Sequential mutation of a nanobody against an MPN domain-containing protein

The target was an MPN domain-containing protein, in the following construct: MDTVEVDTAAWERIEVHALKDYPEECCGLLIQTAEGDAVVHPCENIQNKLHEQDPETHPRTPKTAYRMDDLQVARVLKETEDAGGRLSVIYHSHIDCDAYFSEEDQNAAQFFGEPAYPGVTYLVVSVVDRKIENRKAFAWSDATSQFEEVPLKLV
The starting nanobody, numbered like the target sequentially from the first residue shown, was: QVQLQESGGGLVQAGGSLRLSCAASGSIDDFTFLDWDRQAPGKQRELVATITFLSILFYADSVKGRFTISRDNAKNTVYLQMNSLKPEDTAVYYCNAGLGFLPARSPNYWGQGTQVTVSS
No binding measurement supports anything reported below; the structures and the rankings alike were computed, and whether any of these designs really binds is unknown.

The first variant combined four mutations: aspartate 30 to glutamate in CDR1, phenylalanine 53 to isoleucine and phenylalanine 58 to histidine in CDR2, and phenylalanine 101 to leucine in CDR3. Asp30 had no steady contact with the target. Phe53 lay against the target's Leu77 and Lys78, and Phe58 against its Phe111, Phe112 and Ala116. Phe101 sat among the target's Met68, Val73, Ile90 and Tyr117, with a backbone hydrogen bond to Asp70. The variant came out ahead in the prediction and became the baseline. Glu30 now reached Lys78, Ile53 and Leu101 kept their predecessors' side-chain neighbors, and the backbone hydrogen bond of residue 101 moved to Tyr117. His58 kept all three contacts of Phe58 and added a side-chain hydrogen bond to the backbone of Ala116. That added polar contact may have helped, but the four mutations cannot be separated.

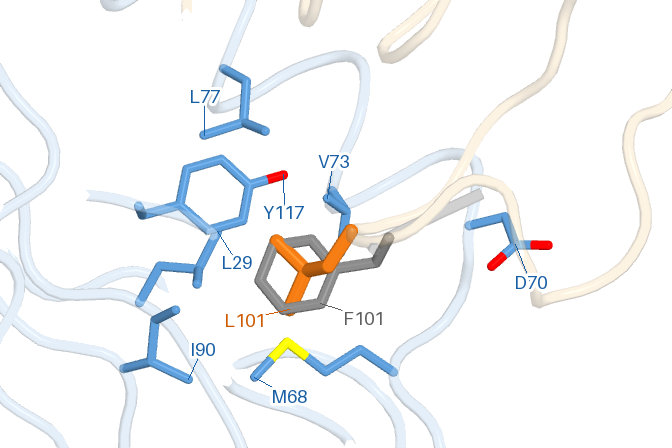
Phenylalanine 101 to leucine, with the old side chain in gray, the new one in orange and target residues including Met68, Val73, Ile90 and Tyr117 in blue. Dashes in these pictures mark polar contacts in a single prediction; some don't hold up in repeat predictions, and the text doesn't count them.

The next variant carried a single mutation in CDR3, glycine 100 to leucine. Gly100 ran close to the target's Asp70 and Val73 but made little contact with them. The mutation was predicted to destabilize the complex severely, and the baseline stood. The model gave no reliable placement for Leu100, so its contacts cannot be read. A likely reason is bulk: glycine has no side chain, and leucine needs room that this close approach may not offer.

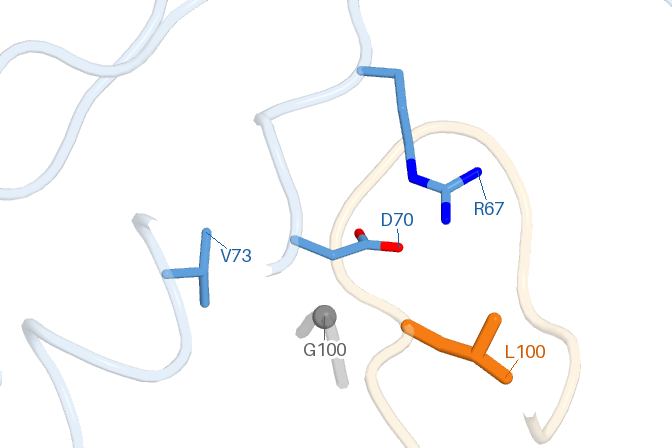
Glycine 100 to leucine, with the variant laid onto the earlier design's pose, near target residues Arg67, Asp70 and Val73.

Four mutations were then made together: aspartate 29 to tyrosine, isoleucine 53 to glutamate, leucine 54 to isoleucine and leucine 101 to tyrosine. In the baseline, Asp29 of CDR1 formed a salt bridge with the target's Lys78, and Ile53 covered Leu77 and Lys78. Leu54 touched Leu77, Leu87 and Tyr117, while Leu101 filled the space between Met68, Val73, Ile90 and Tyr117. This variant ranked far lower and was set aside. The nanobody shifted on the target. Tyr29 still met Lys78, but without the salt bridge; Glu53 made only marginal contact, Ile54 exchanged Leu87 for Glu81, and Tyr101 lost Ile90 and Tyr117. Placing a charged glutamate beside the apolar Ala74 and Leu77 may have contributed, though the data do not single it out.

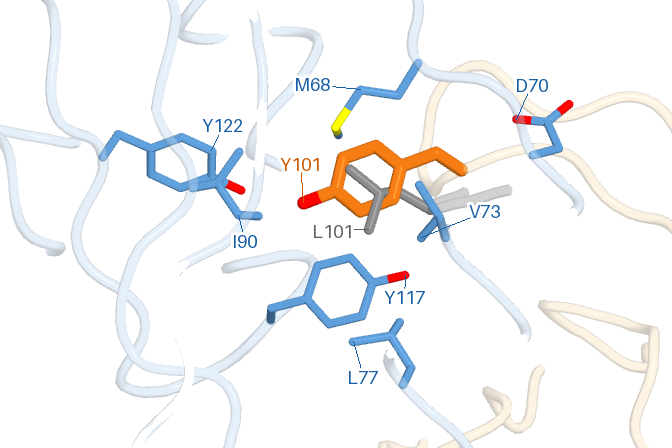
Leucine 101 to tyrosine, near target residues Met68, Asp70, Val73, Ile90 and Tyr117.

Another variant joined isoleucine 56 to leucine, leucine 99 to tyrosine, glycine 100 to arginine and arginine 105 to glutamate. Ile56 of CDR2 rested on the target's Tyr117 and Pro118. In CDR3, Leu99 lay on Asp70 and Leu71, Gly100 passed near Asp70 and Val73, and Arg105 made slight contact with Arg67 and Ala108. The combination was predicted to impair binding strongly, leaving the baseline in place. None of the four new side chains was placed reliably. The bulk of arginine at position 100 is a plausible factor, as it was for leucine there, but the other three mutations remain possible causes.

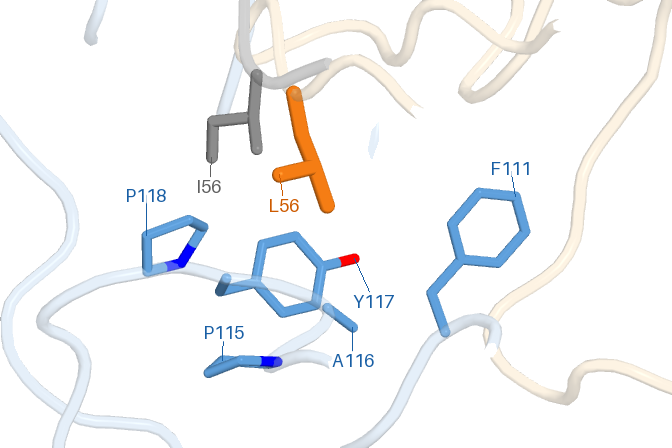
Isoleucine 56 to leucine, near target residues Phe111, Pro115, Ala116, Tyr117 and Pro118.

The following variant changed histidine 58 to asparagine, glycine 100 to histidine, leucine 101 to tryptophan and proline 103 to serine. His58 touched the target's Phe111, Phe112 and Ala116 and held its hydrogen bond to the backbone of Ala116; Leu101 occupied its apolar site, and Pro103 leaned on Phe111. The variant fell far behind in the prediction, and the baseline was kept. With no trustworthy position for any new residue, the contacts explain nothing directly. Added size at the adjacent positions 100 and 101 may have been hard to accommodate.

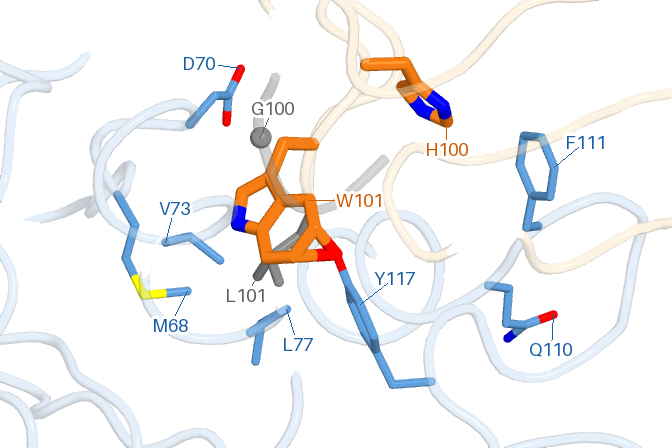
Leucine 101 to tryptophan and glycine 100 to histidine, near target residues Met68, Asp70, Val73, Phe111 and Tyr117.

Next came threonine 50 to glutamate, leucine 54 to valine, leucine 99 to tyrosine and leucine 101 to tyrosine. Thr50 of CDR2 touched the target's Phe111, Leu54 met Leu77, Leu87 and Tyr117, Leu99 lay on Asp70 and Leu71, and Leu101 kept the apolar contacts already described. The variant ranked lower than the baseline, which stayed. Glu50 still reached Phe111. Val54 kept only Leu77, and Tyr99 kept only Leu71. Tyr101 gained a side-chain hydrogen bond to the backbone of Met68 but no longer lay against Ile90 or Tyr117. Lost apolar contact may have outweighed the new polar one, although the mutations were not tested apart.

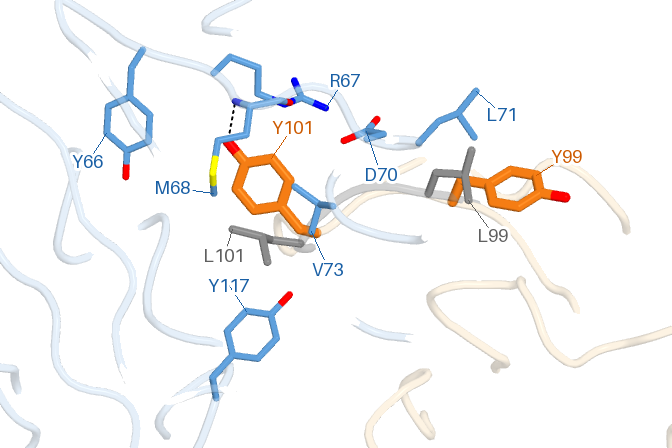
Leucine 101 to tyrosine and leucine 99 to tyrosine, near target residues Arg67, Met68, Asp70, Leu71, Val73 and Tyr117.

A single mutation followed in CDR2, leucine 54 to tyrosine, at the residue in contact with the target's Leu77, Leu87 and Tyr117. It was predicted to destabilize the complex by a wide margin and was not carried forward. Tyr54 touched Val73, Ala74, Leu77 and Tyr117, but the whole pose moved: Thr32 lost Val73 and Ala74, and Ile53 lost Leu77. The larger, more polar side chain probably could not fit where leucine had been without displacing its neighbors.

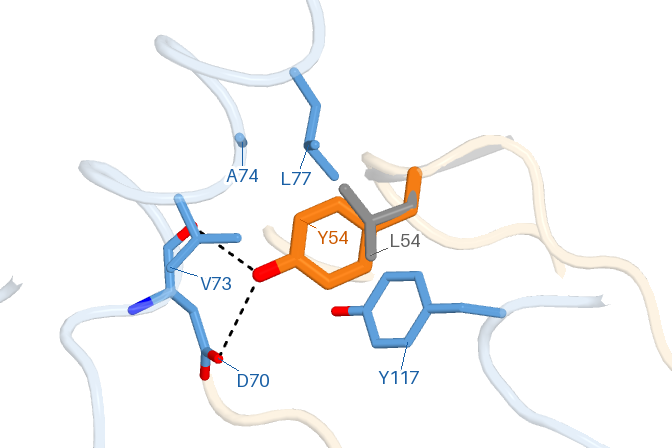
Leucine 54 to tyrosine, with the old binder laid onto the new pose, near target residues Val73, Ala74, Leu77 and Tyr117.

The variant after that combined aspartate 29 to asparagine, glutamate 30 to aspartate, leucine 99 to valine and leucine 101 to serine. Asp29 and Glu30 both engaged the target's Lys78, the first through a salt bridge; Leu99 lay on Asp70 and Leu71, and Leu101 in its apolar site. The result was much lower in the ranking, and the baseline was unchanged. The new residues had no dependable placement. Serine is small and polar, so it would be expected to fill the apolar site at position 101 poorly, but the other mutations may also have mattered.

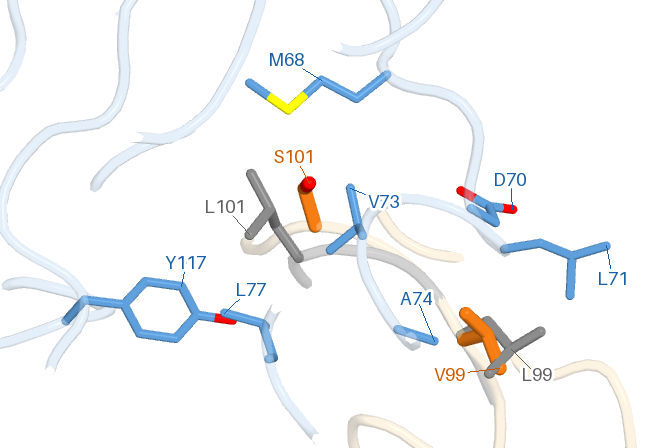
Leucine 101 to serine and leucine 99 to valine, with the variant laid onto the earlier design's pose, near target residues Met68, Asp70, Leu71, Val73 and Tyr117.

Two mutations were paired next: isoleucine 56 to leucine, at the contact with the target's Tyr117 and Pro118, and arginine 105 to threonine, at a residue only grazing Arg67 and Ala108. The pair was predicted to impair binding, and the baseline held. Yet Leu56 kept both of its contacts, Thr105 gained a backbone hydrogen bond to Arg67, and Thr32 gained contact with Leu77. These contacts do not explain the lower rank.

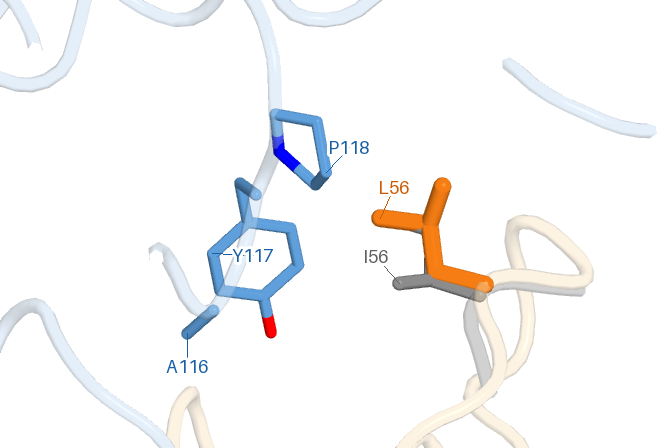
Isoleucine 56 to leucine, near target residues Ala116, Tyr117 and Pro118.

In CDR3, glycine 100 to isoleucine was then combined with leucine 102 to phenylalanine. Gly100 lay near the target's Asp70 and Val73, and Leu102 rested on Ala108. The variant came out far behind in the prediction and was dropped. The pose shifted; Ile100 and Phe102 made only slight contacts, Leu99 lost Leu71 and Leu101 lost Met68. Two bulkier side chains in one short stretch may have pushed the loop out of place.

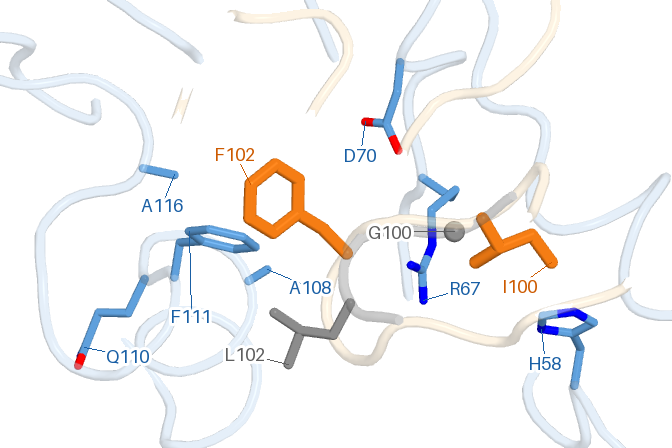
Leucine 102 to phenylalanine and glycine 100 to isoleucine, with the old binder laid onto the new pose, near target residues Arg67, Asp70, Ala108 and Phe111.

A further CDR3 pair was glycine 100 to histidine with arginine 105 to tyrosine, the former residues again making only slight contacts, with Asp70 and Val73 and with Arg67 and Ala108 of the target. It ranked far lower, so the baseline remained. Neither new side chain was placed with confidence. Bulk at position 100 is again a reasonable suspicion, while the part played by Tyr105 stays open.

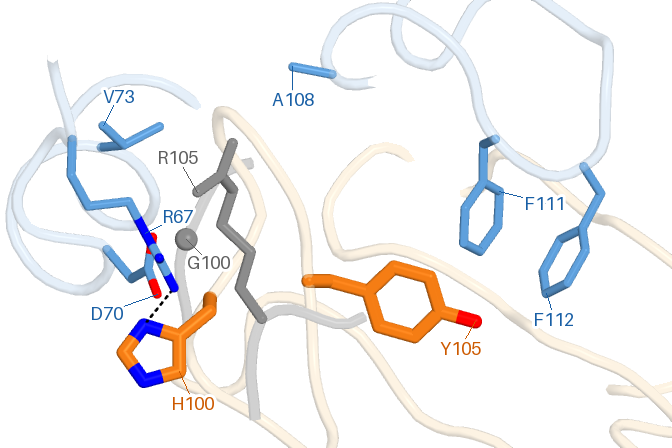
Glycine 100 to histidine and arginine 105 to tyrosine, near target residues Arg67, Asp70, Val73, Ala108 and Phe111.

Threonine 32 to tryptophan, in CDR1, was tested alone. Thr32 touched the target's Val73 and Ala74. The mutation was predicted to destabilize the complex strongly and was rejected. Trp32 kept Ala74 but lost Val73, while Ile53 lost Lys78 and Leu101 lost its backbone hydrogen bond to Tyr117. Tryptophan is much larger than threonine and may have disturbed these neighboring contacts.

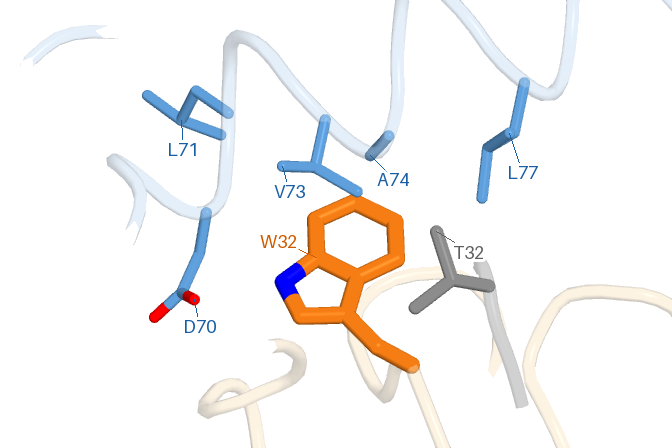
Threonine 32 to tryptophan, near target residues Asp70, Leu71, Val73, Ala74 and Leu77.

The same position was changed again, threonine 32 to glycine, together with tyrosine 59 to arginine in CDR2. Thr32 touched Val73 and Ala74, and Tyr59 only skirted the target's Phe112. The variant ranked lower and did not replace the baseline. Gly32 had no steady contact, Arg59 came near Phe112 and Glu114 without forming a salt bridge, and Leu101 lost Met68. Losing the small side chain at position 32 may have cost some contact, but Arg59 cannot be excluded as a cause.

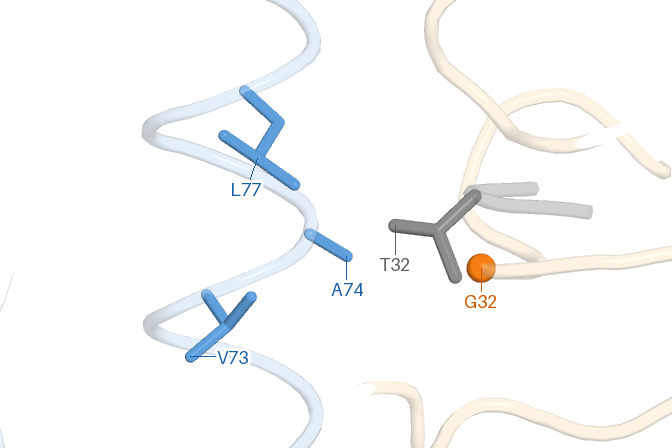
Threonine 32 to glycine, near target residues Val73, Ala74 and Leu77.

Isoleucine 53 to phenylalanine then restored the starting residue in CDR2, at the contact with the target's Leu77 and Lys78. This variant was predicted to improve binding and became the new baseline. Phe53 touched the same two residues. Nearby, Leu54 gave up Leu87 and Tyr117 for Thr80 and Glu81, with a backbone hydrogen bond to Glu81, and Leu101 lost its backbone hydrogen bond to Tyr117. With contacts both won and lost, the cause of the gain is unclear.

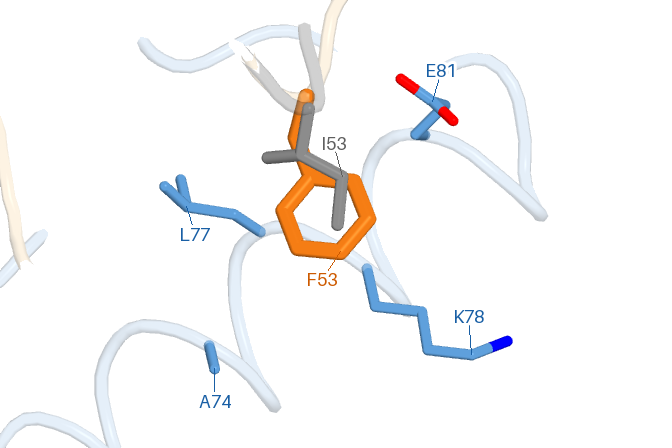
Isoleucine 53 to phenylalanine, near target residues Ala74, Leu77, Lys78 and Glu81.

On this baseline, four mutations were made: threonine 52 to leucine, leucine 99 to tyrosine, leucine 101 to phenylalanine and proline 103 to phenylalanine. Thr52 came near the target's Tyr117, Leu99 lay on Asp70, Leu101 held its apolar site, and Pro103 touched Ala108 and Phe111. The variant was predicted to impair binding greatly, and the baseline stayed. The larger residues in fact touched more of the target: Leu52 met Ala116 and Tyr117, Phe101 added Leu29 and Leu77, and Phe103 reached Tyr66, Arg67 and Glu104. However, Asp29 lost its salt bridge with Lys78, and Phe53 also left Lys78. Crowding may have offset the added contacts, but no single mutation can be blamed.

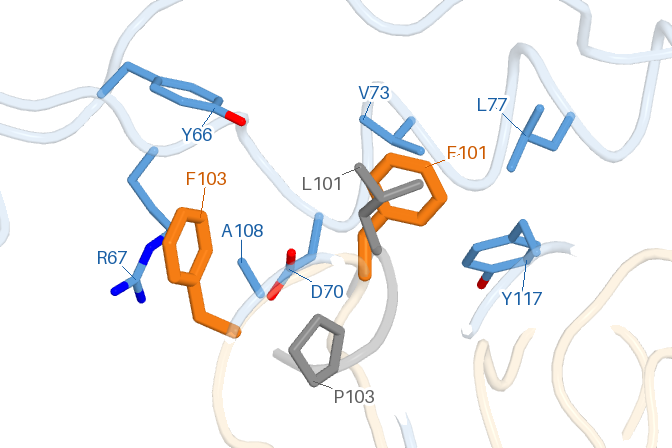
Leucine 101 to phenylalanine and proline 103 to phenylalanine, near target residues Tyr66, Arg67, Val73, Ala108 and Tyr117.

Two mutations came next: phenylalanine 53 back to isoleucine, and alanine 104 to tyrosine in CDR3. Phe53 covered the target's Leu77 and Lys78, and Ala104 touched Arg67. The variant ranked higher and became the baseline. Ile53 kept both contacts, Tyr104 met Arg67 and Ala108, and Leu54 returned to Leu87 and Tyr117. This design differs from the earlier Ile53 baseline only at position 104, and it ranked above that design through two successive gains. The comparison therefore points to Tyr104, whose larger aromatic side chain probably covers more of the target than alanine did.

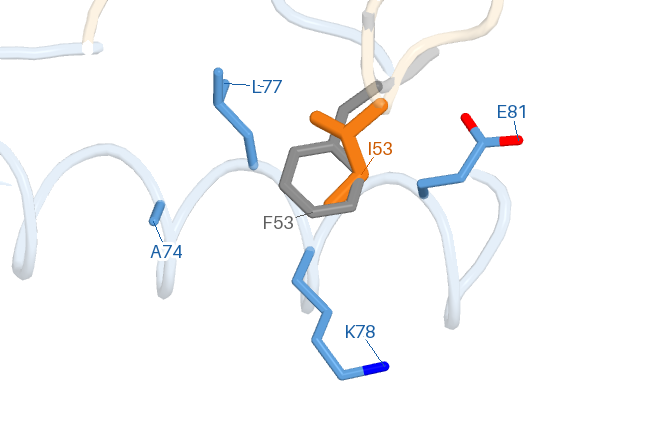
Phenylalanine 53 to isoleucine, near target residues Ala74, Leu77, Lys78 and Glu81.

Aspartate 29 to serine removed the CDR1 partner of the target's Lys78. In the prediction it came out level with the baseline, which was retained. Ser29 stayed near Lys78 with only slight contact, and Leu99 lost Asp70. The salt bridge may contribute little overall, since both charges must give up water to form it.

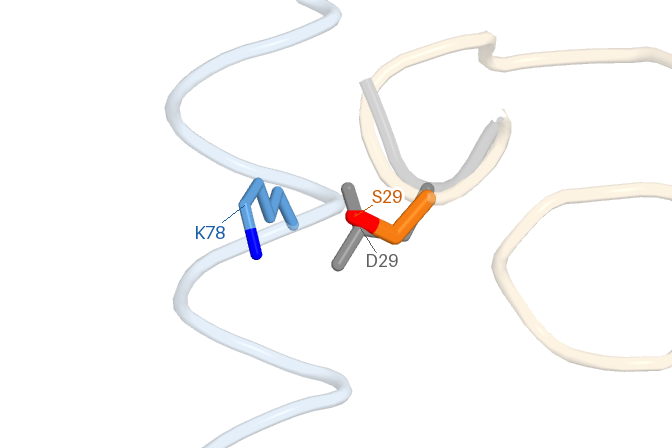
Aspartate 29 to serine, near target residue Lys78.

Isoleucine 56 to threonine was made alone in CDR2, where Ile56 touched the target's Tyr117 and Pro118. It too ranked about even with the baseline and was not adopted. Thr56 kept Pro118 but lost Tyr117, and Leu99 lost Asp70. The edge of the site may tolerate a smaller, more polar residue here.

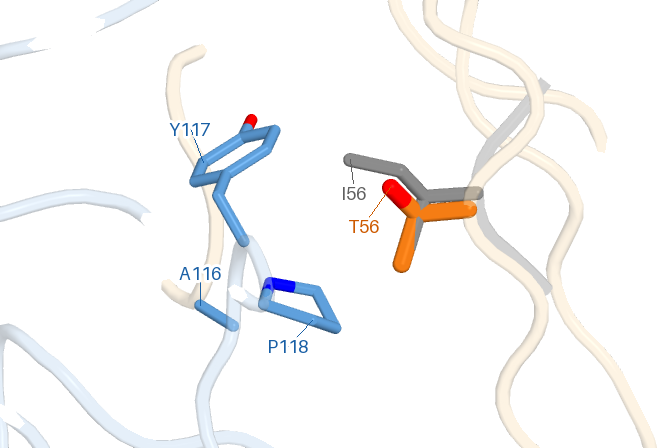
Isoleucine 56 to threonine, near target residues Ala116, Tyr117 and Pro118.

The best design overall was therefore the one that paired Ile53 with Tyr104. It differs from the starting nanobody by Glu30, Ile53, His58, Leu101 and Tyr104, and was predicted to bind far better. Its sequence was: QVQLQESGGGLVQAGGSLRLSCAASGSIDEFTFLDWDRQAPGKQRELVATITILSILHYADSVKGRFTISRDNAKNTVYLQMNSLKPEDTAVYYCNAGLGLLPYRSPNYWGQGTQVTVSS

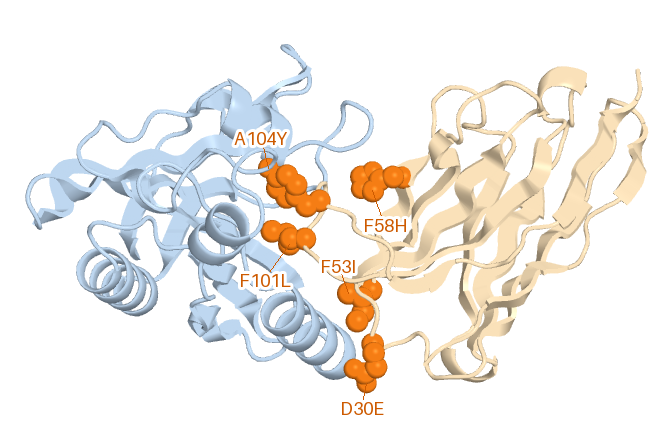
The whole final complex, with the target in pale blue, the binder in pale orange and the side chains that differ from the start shown as orange spheres.

Taken together, the predictions favor a binder that presents compact apolar side chains to this target, with polar groups at the edges. The center is binder position 101, where leucine sits among the target's Leu29, Met68, Val73, Ile90 and Tyr117. Tyrosine, tryptophan, serine and phenylalanine there all appeared in losing combinations, though never alone. Leucine is also favored at position 54, against Leu87 and Tyr117; tyrosine alone was strongly unfavorable. At position 53, isoleucine and phenylalanine both served over Leu77 and Lys78, whereas glutamate appeared only in a losing combination.

Position 100 calls for glycine. Leucine alone was predicted to be very harmful, and every variant with arginine, histidine or isoleucine there also ranked far lower. Position 32 favors a small side chain that still reaches Ala74: tryptophan alone did badly, and glycine lost in a pair. At position 104, tyrosine is favored for its contact with Arg67 and Ala108.

Around the rim, His58 combines contact with Phe111 and Phe112 with hydrogen bonds to Glu114 and the backbone of Ala116, though its benefit was never isolated. Lys64 forms a salt bridge with Glu114, and Leu47 covers Phe111 and Phe112; neither was varied. Positions 29 and 56 look more forgiving, since serine and threonine respectively changed little. The main things to avoid are bulk at positions 32 and 100, a tyrosine at position 54, and the assumption that more contacts must mean a better predicted binder.